Reshaping an antibody interface against a DUF1830 protein

The starting design was an antibody Fv that sat across several strands of its target, a DUF1830 domain-containing protein from Nostocales.

The target sequence: MSDLCFYKNTTSQIQILRISHSTNCDFEEIVFPGEQMLFEAFPQAELEIHMDSTTGTTLINKILCSNLQVYG

The starting design: VH: EVQLVQSGAEVKKPGESLKISCKGSGYSFNVFKIGWVRQMPGKGLEWMGDIWPNDSDTTYSEKFKVQVTISADKSISTAYLQWSSLKASDTAMYYCARDSLSGGGGSINGFAYWGQGTLVTVSS VL: DIVMTQTPLSLSVTPGQPASISCRSSQSFDNPYLQNRIHWYLQKPGQSPQLLIYKLSNRYSGVPDRFSGSGSGTDFTLKISRVEAEDVGVYYCSQGYNLTTTFGQGTKVEIK

Folding the sequences together gives this model.
Amino acid sequence: MSDLCFYKNTTSQIQILRISHSTNCDFEEIVFPGEQMLFEAFPQAELEIHMDSTTGTTLINKILCSNLQVYG
Amino acid sequence: EVQLVQSGAEVKKPGESLKISCKGSGYSFNVFKIGWVRQMPGKGLEWMGDIWPNDSDTTYSEKFKVQVTISADKSISTAYLQWSSLKASDTAMYYCARDSLSGGGGSINGFAYWGQGTLVTVSS
Amino acid sequence: DIVMTQTPLSLSVTPGQPASISCRSSQSFDNPYLQNRIHWYLQKPGQSPQLLIYKLSNRYSGVPDRFSGSGSGTDFTLKISRVEAEDVGVYYCSQGYNLTTTFGQGTKVEIK
Repeated sequence: MSDLCFYKNTTSQIQILRISHSTNCDFEEIVFPGEQMLFEAFPQAELEIHMDSTTGTTLINKILCSNLQVYG
Repeated sequence: EVQLVQSGAEVKKPGESLKISCKGSGYSFNVFKIGWVRQMPGKGLEWMGDIWPNDSDTTYSEKFKVQVTISADKSISTAYLQWSSLKASDTAMYYCARDSLSGGGGSINGFAYWGQGTLVTVSS
Repeated sequence: DIVMTQTPLSLSVTPGQPASISCRSSQSFDNPYLQNRIHWYLQKPGQSPQLLIYKLSNRYSGVPDRFSGSGSGTDFTLKISRVEAEDVGVYYCSQGYNLTTTFGQGTKVEIK
């Protein structure tokens, strides 16, 4: 069962979000500075945060999706 | 299936207030941004602004930010577009639309689902 | 705001012939991920707009493969390889950079 998760790009840089190690929740989205994302993910999935660059993307952080849950 | 159903056509006089609605069904209403788009008679599409229903975070087009109020009531899965004082130049078709494709995922500022439109006529 | 300029504004096409619609942005979209915010819509006569192409080049569900999108930088193109009668309507490009959305002026496609 997936949960509702929240992420906001609070940086001044463009970020690329990916969910790793999920067969049911393939996810790759650009998030501009100040933009927010509400998405469904399994609690054990990891949100990867990548830095955009001219040669591709660079992984800068991983966050367990259970730490991004929105209860409501 | 995803549906956006808008309130019915309105005939108003200049100076009157108006609140039109857009009810979403068939999906998790709070997860997806709802935008409002104006189409004046015989003219193209103009994005007015949008709202995240989960926390009412709202962005307005510069053209419209002092002219309308966008709001949502997530308890009834409904977004609103509101005027405090209508002008004849507000005569137009108004669409609501949901950002993103079906399923989970973030905003793309691209509208896959559209309401049927609400025709607003403002004349003396 | 980013301005999206479409050309032509009107297009009359013989059935079975190709059509091409250009959309130019006032801001460059050089990064491939920024181009994911370029979309195309069709509004058929008397109907609500419908998504046609999303993220520059992806056809939305149910859209025939005669439609294709491409471009980079400031210049984006929608192509219809063989126009059919059901393709009549007004086509709009849009950009969704940052927190805002802007539509082009629209291109009316008619059958002659």

H: and L: mark the binder's heavy and light chains, and residues without a prefix belong to the target. Numbering is sequential along each chain and follows no antibody scheme. Every structure and every effect described here was computed, not measured.

In the heavy chain, H:V31 rested against L4 and L38, H:W52 lay on Q36 and L38, and H:D57 hydrogen-bonded to Q36. The light chain covered a hydrophobic patch formed by the target's I16, I30 and F32, while L:R37 and L:K55 made salt bridges to E35 and E29, respectively. Each mutant was built on the best design so far and compared with it.

We begin in CDR-H2 with H:N54→H. In terms of predicted binding, this was an improvement over the starting design. The asparagine had no lasting partner, whereas the histidine lay against F6 and L38 and hydrogen-bonded to Q36. A ring that is both aromatic and polar probably suited this mixed surface. The edit was carried forward.

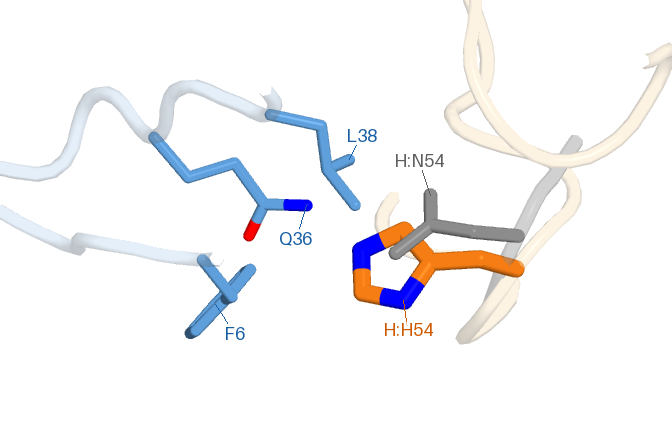
H:N54→H beside F6, Q36 and L38, with the old side chain gray, the new one orange and target residues blue. In every panel, a dashed line is a polar contact in that particular model; the text goes by what most predictions agree on, which may be fewer bonds.

Owing to H:V31→R/L:K55→Y, the modelled complex weakened greatly. The CDR-H1 valine had touched L4, and the CDR-L2 lysine had paired with E29. The mutant could not be placed reliably on the target, so its contacts were unknown. Putting a charge beside a leucine and removing one beside a glutamate could each have hurt. The pair was dropped.

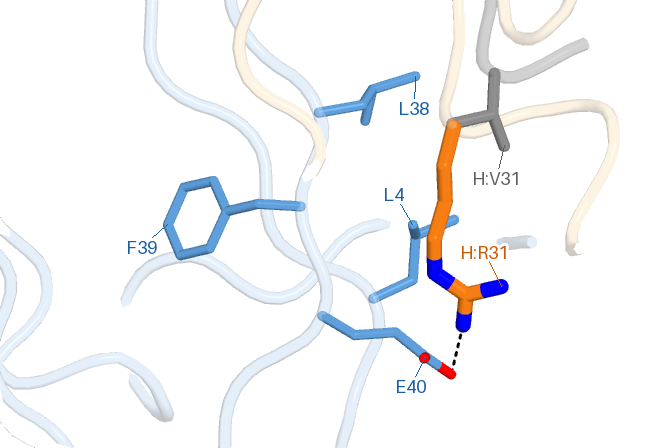
H:V31→R with the target's L4, L38, F39 and E40.

For H:I108→R/L:N98→L, the predicted binding verdict was worse. The CDR-H3 isoleucine had grazed E29 and the CDR-L3 asparagine had leaned on the target's F32, but neither replacement found a regular partner. The binder shifted, H:H54 and H:D55 lost their hydrogen bonds to Q36, and a backbone bond to L38 passed from H:G106 to H:G105. The cost may have come from this wider rearrangement, and neither edit was kept.

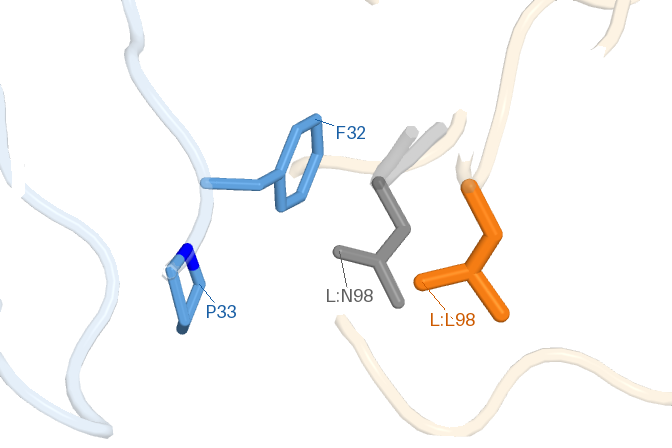
L:N98→L with the target's F32 and P33.

In terms of predicted binding, L:Y33→K/L:L99→Y was a large step backward. The CDR-L1 tyrosine had spread over I16, E28, I30 and T57 and hydrogen-bonded to R18, while the CDR-L3 leucine had touched E35. No trustworthy arrangement emerged for the mutant. Lysine may have been a poor match for isoleucines and a nearby arginine, though the added bulk in CDR-L3 could also have mattered. Both edits were discarded.

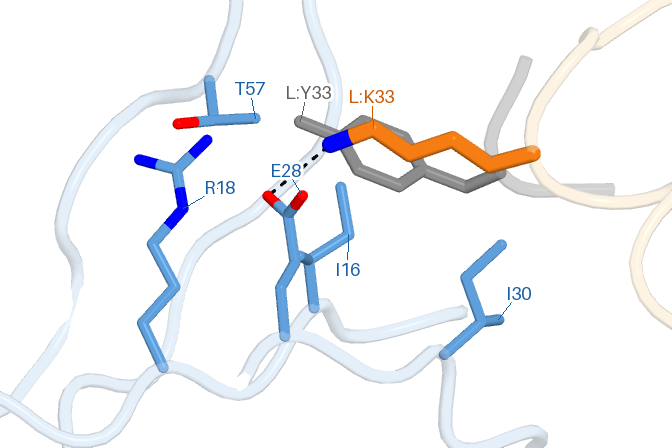
L:Y33→K with the target's I16, R18, E28, I30 and T57.

With L:L99→K alone, the modelled complex strengthened. Like the leucine, the lysine lay along E35, but it also reached G34 and hydrogen-bonded to its backbone. A flexible chain ending in a positive hydrogen-bond donor seemed well suited to this acidic spot. Elsewhere, H:S107 took over from H:G106 in bonding to the backbone of L38, and L:N36 gained a bond to the backbone of E28. This became the best design so far.

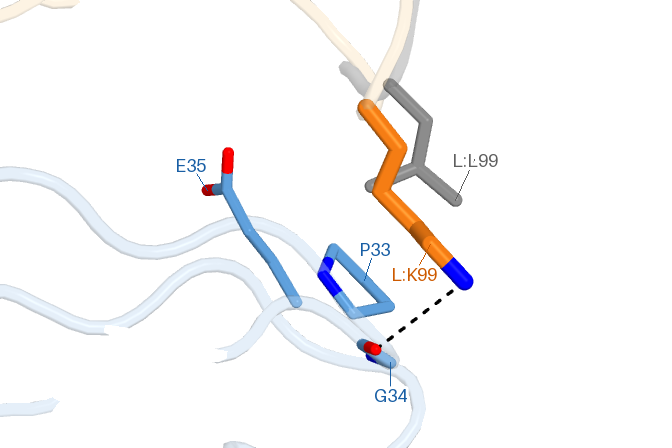
L:L99→K with the target's P33, G34 and E35.

The verdict on H:G103→E was that predicted binding held about steady. Neither residue made a persistent contact from this CDR-H3 position, so the new charge apparently had little to act on. L:N98 slipped off the target's F32 at no evident cost. The glycine stayed.

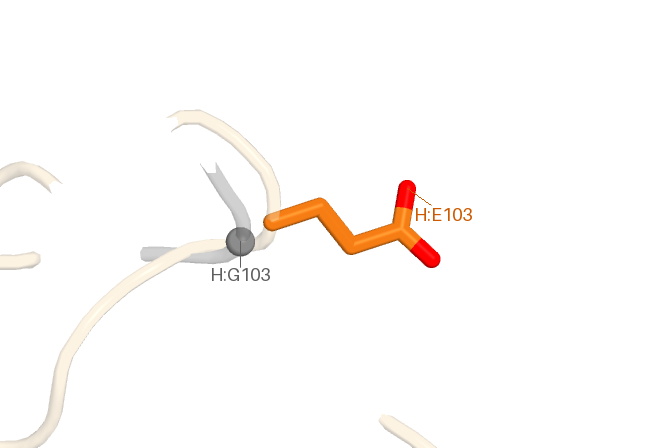
H:G103→E, with no target residue near enough to be drawn.

In terms of predicted binding, H:F32→Y/L:K99→L fell far behind the best design so far. In CDR-H1, the phenylalanine had touched L38, and the tyrosine did not. Restoring leucine in CDR-L3 removed the bond to G34, and the H:S107 and L:N36 bonds that had arrived with the lysine disappeared too. Undoing that earlier gain probably explained part of the loss, but the tyrosine's share was not isolated. The pair was set aside.

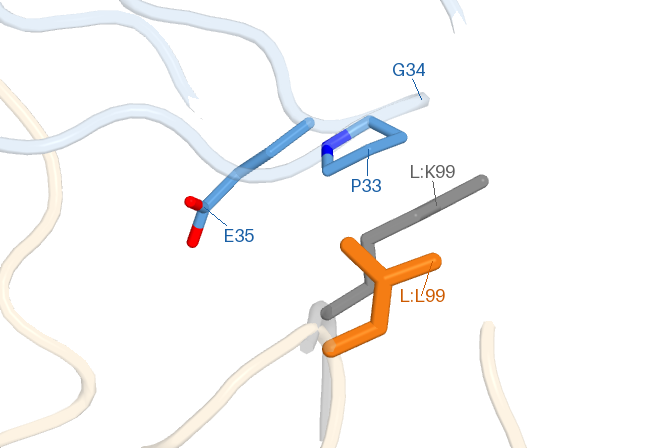
L:K99→L with the target's P33, G34 and E35.

Owing to H:D57→T/H:S107→E, the computed complex weakened sharply. The CDR-H2 aspartate had held a salt bridge to K8 and a hydrogen bond to Q36, whereas threonine only brushed K8. The CDR-H3 serine had bonded to the backbone of L38, whereas glutamate made no lasting contact. Bonds from H:H54 and H:D55 to Q36, and from L:K99 to G34, also vanished. Either edit could have unsettled this polar network, and neither was kept.

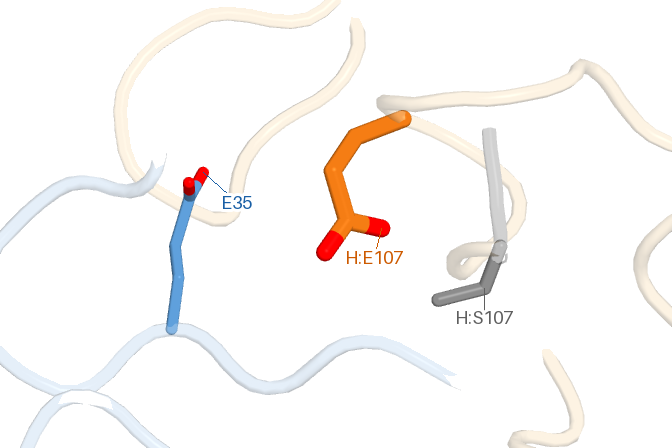
H:S107→E with the target's E35, the old binder laid onto the new pose.

For H:S107→D by itself, the predicted verdict was much worse binding. The serine had nestled against L38, pairing backbone to backbone and also hydrogen-bonding through its side chain. Aspartate kept none of this. The edge of that target strand probably accommodated a small neutral hydroxyl far better than a carboxylate, which would fit the glutamate mutant as well. The serine remained.

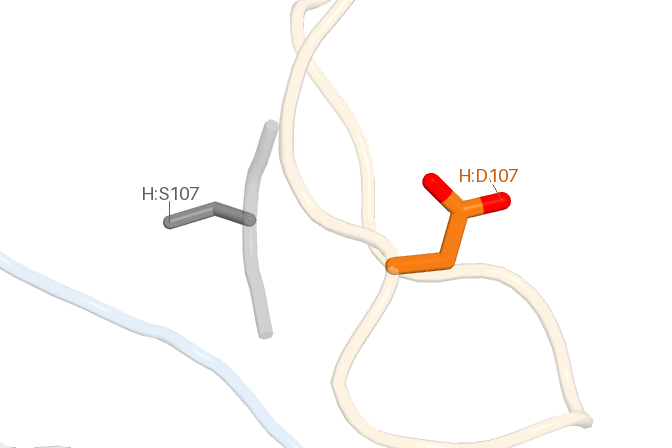
H:S107→D, the old binder laid onto the new pose, with no target residue near enough to be drawn.

In terms of predicted binding, H:F32→G was neither a clear gain nor a clear loss. Removing this CDR-H1 ring left only a glancing contact with L38, while H:W52 picked up M37 and H:G105 formed a backbone bond with E40. Either the ring contributed little or the new contacts made up for it. The edit was not carried forward.

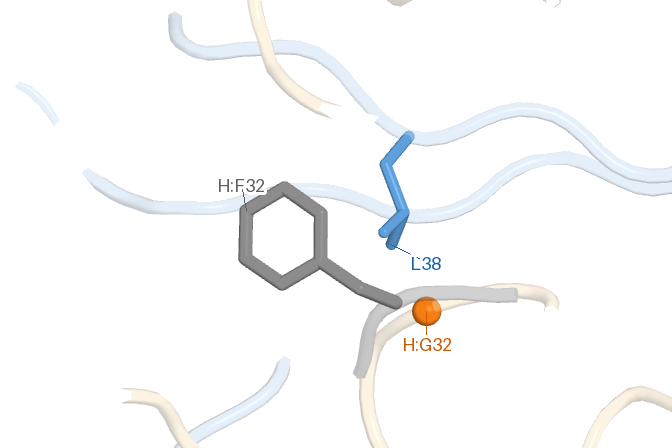
H:F32→G with the target's L38.

With H:G105→M/L:Y33→N, the modelled complex became far weaker. In CDR-H3, glycine had skimmed E40, and methionine settled against F27 and E29. In CDR-L1, however, asparagine retained only I30, giving up the tyrosine's contacts with I16, E28 and R18, and L:N36 lost its bond to E28. Poorer cover of the hydrophobic patch was a plausible cause, as was the loss of a flexible glycine. Both edits were dropped.

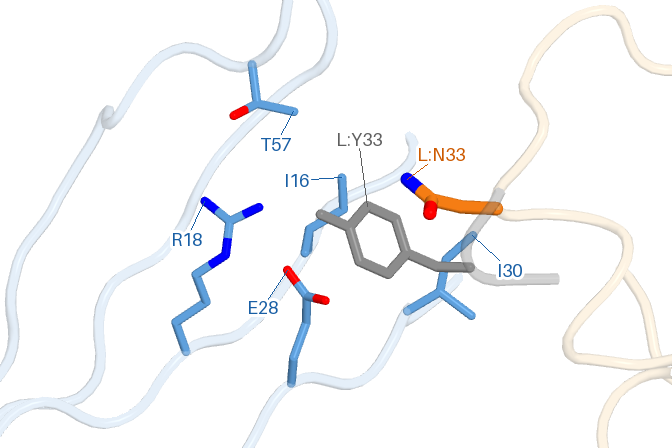
L:Y33→N with the target's I16, R18, E28, I30 and T57.

The verdict on L:R37→N/L:N98→L was that predicted binding worsened. The CDR-L1 arginine had bonded to the backbone of I30, lain across the target's F32 and paired with E35. The shorter, neutral asparagine scarcely reached I30 and F32. Since the new CDR-L3 leucine preserved that position's contact with F32, losing the arginine seemed the likelier cause, though the edits were not separated. Neither was retained.

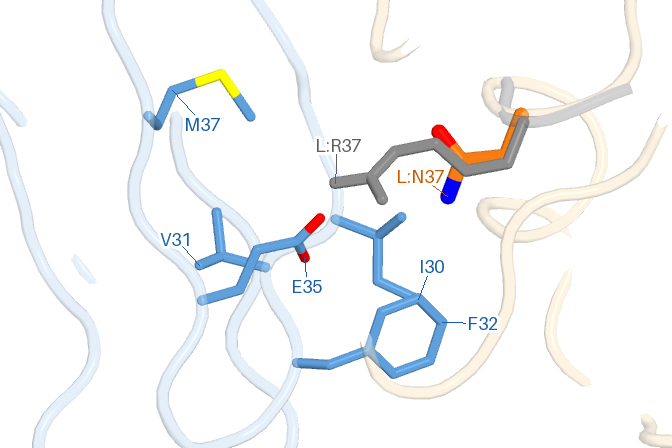
L:R37→N with the target's I30, V31, F32, E35 and M37.

In terms of predicted binding, L:K99→R was a step backward. Arginine kept the positive charge and still lay against G34 and E35, but it lacked the hydrogen bond to the G34 backbone, just as leucine had. This suggested that the placement of lysine's amino group mattered beyond its charge. The lysine stayed.

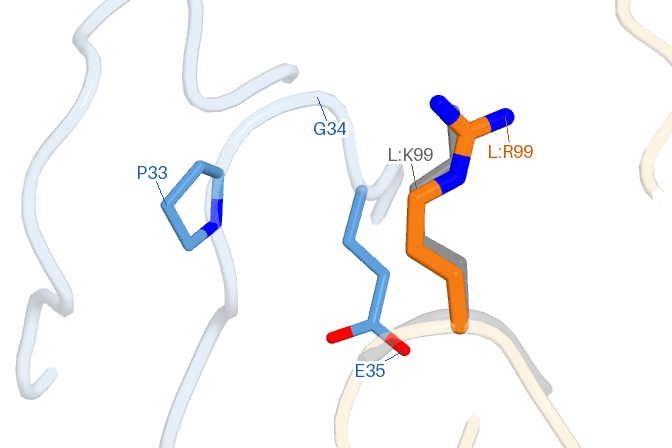
L:K99→R with the target's P33, G34 and E35.

Owing to L:R37→S, the predicted complex weakened severely. No dependable structure was obtained, but serine is uncharged and presumably too short to span I30, F32 and E35 as arginine had. This time the edit stood alone, which supported the earlier suspicion about this CDR-L1 position. The arginine was retained.

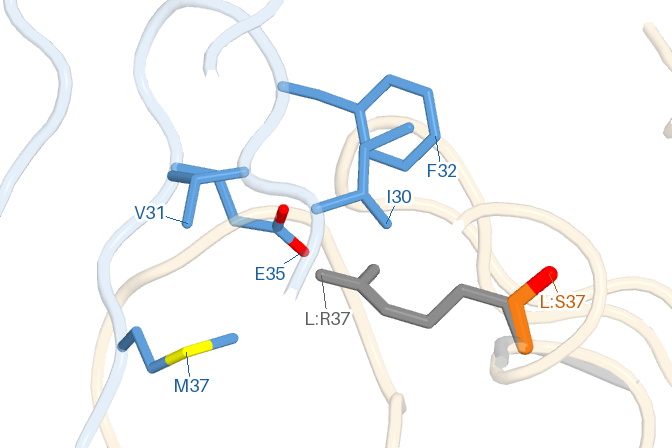
L:R37→S laid onto the earlier design's pose, with the target's I30, V31, F32, E35 and M37.

For L:Y33→L/L:I38→L, both in CDR-L1, the predicted binding verdict was better. L:L33 gave up the tyrosine's hydrogen bond to R18 but still covered I16, E28 and I30. The other position had no regular target contact before or after. Meanwhile H:I108 settled against E29, and L:N31 against I30. Set beside the lysine and asparagine mutants, this suggested that nonpolar cover mattered more than the bond to R18, although L:I38→L may have helped by adjusting the loop. Both edits were carried forward.

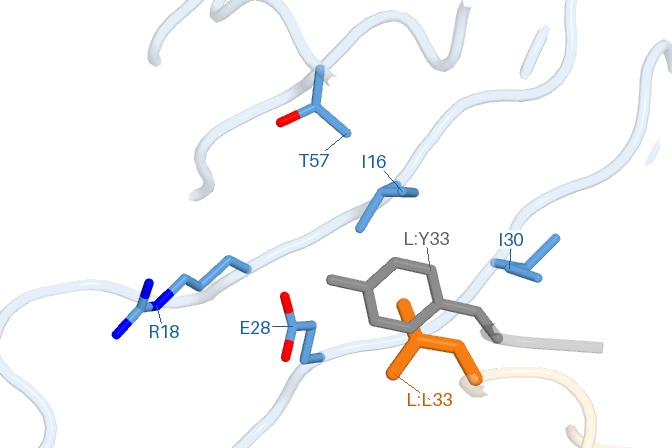
L:Y33→L with the target's I16, R18, E28, I30 and T57.

In terms of predicted binding, H:D57→K was a major setback. The CDR-H2 aspartate had engaged K8 and Q36, and the mutant had no reliable placement on the target. Reversing the charge probably turned attraction to K8 into repulsion. Together with the threonine mutant, this pointed to a preference for an acid here, and the aspartate stayed.

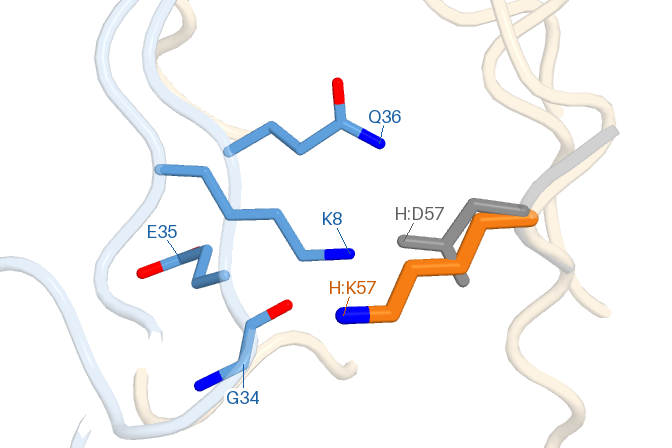
H:D57→K laid onto the earlier design's pose, with the target's K8, G34, E35 and Q36.

With H:S28→A, the modelled complex held together about as before. This CDR-H1 serine had only grazed G72, the target's terminal residue, and alanine had no consistent partner. The hydroxyl apparently did little at the rim of the interface. The edit was not adopted.

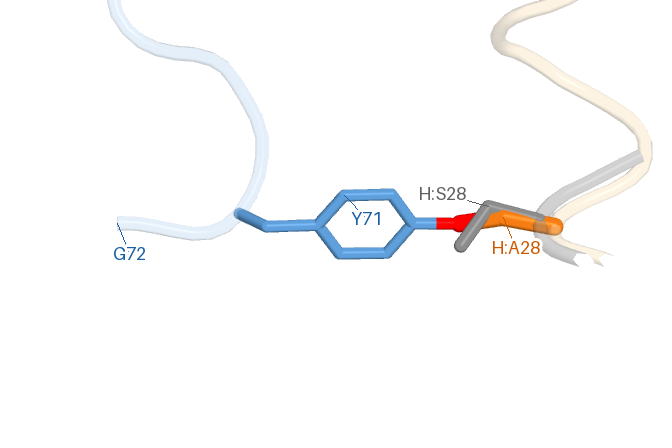
H:S28→A with the target's Y71 and G72.

The verdict on H:W52→Y/L:N98→S was that predicted binding worsened greatly. The CDR-H2 tryptophan had covered Q36 and L38, while tyrosine reached only Q36. H:H54 also lost its bond to Q36, and H:V31 and H:F32 came away from V70 and L4. The CDR-L3 serine still touched the target's F32, so the contacts pointed toward the smaller ring as the problem, without isolating it. The pair was discarded.

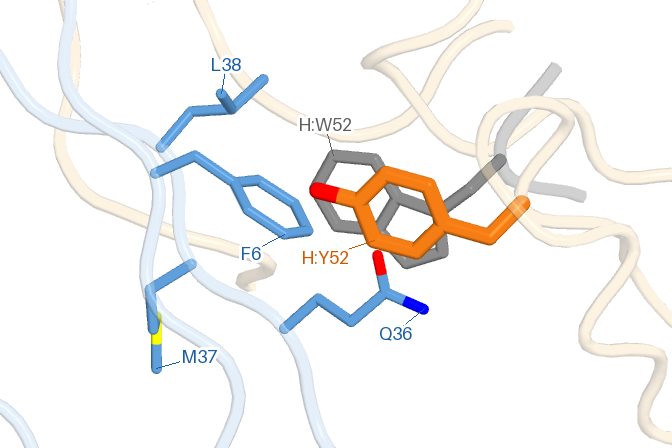
H:W52→Y with the target's F6, Q36, M37 and L38.

The best design overall therefore carried H:N54→H/L:Y33→L/L:I38→L/L:L99→K. It was predicted to bind far better than the starting design, and its interface was modelled with confidence.

The final design: VH: EVQLVQSGAEVKKPGESLKISCKGSGYSFNVFKIGWVRQMPGKGLEWMGDIWPHDSDTTYSEKFKVQVTISADKSISTAYLQWSSLKASDTAMYYCARDSLSGGGGSINGFAYWGQGTLVTVSS VL: DIVMTQTPLSLSVTPGQPASISCRSSQSFDNPLLQNRLHWYLQKPGQSPQLLIYKLSNRYSGVPDRFSGSGSGTDFTLKISRVEAEDVGVYYCSQGYNKTTTFGQGTKVEIK

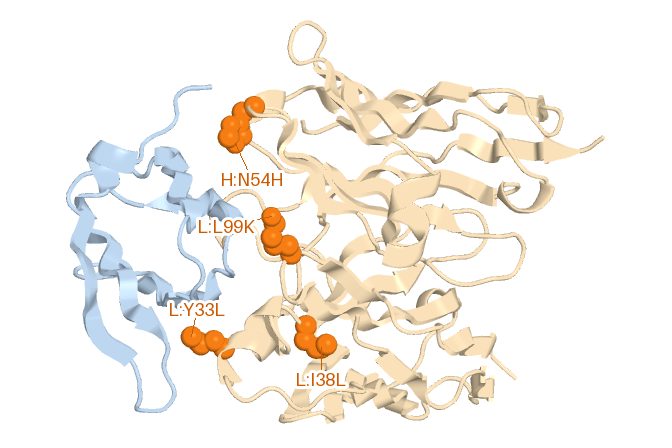
The whole final complex, with the target pale blue, the binder pale orange and the side chains that differ from the start as orange spheres.

So what did this target want from a binder? Around Q36 and L38, the predictions favored a broad aromatic ring at H:52, a hydrogen-bonding ring at H:54, an acid facing K8 at H:57, and a small neutral serine at H:107, close against the strand's backbone. Over the target's I16, I30 and F32, they favored nonpolar cover, including leucine at L:33, which was tested only alongside L:I38→L. Beside that patch they favored well-placed positive charges: arginine at L:37 for E35 and the I30 backbone, lysine at L:99 for the G34 backbone and, less certainly, lysine at L:55 for E29.

The predictions left some freedom at H:28 and H:103, and tolerated glycine at H:32. They argued against an acid at H:107, a positive charge at H:57, a short side chain at L:37 and, on the evidence of paired edits, lysine or asparagine at L:33. Even the conservative exchange of lysine for arginine at L:99 was disfavored, which suggested that a binder had to match this target's backbone hydrogen bonds as well as its charges.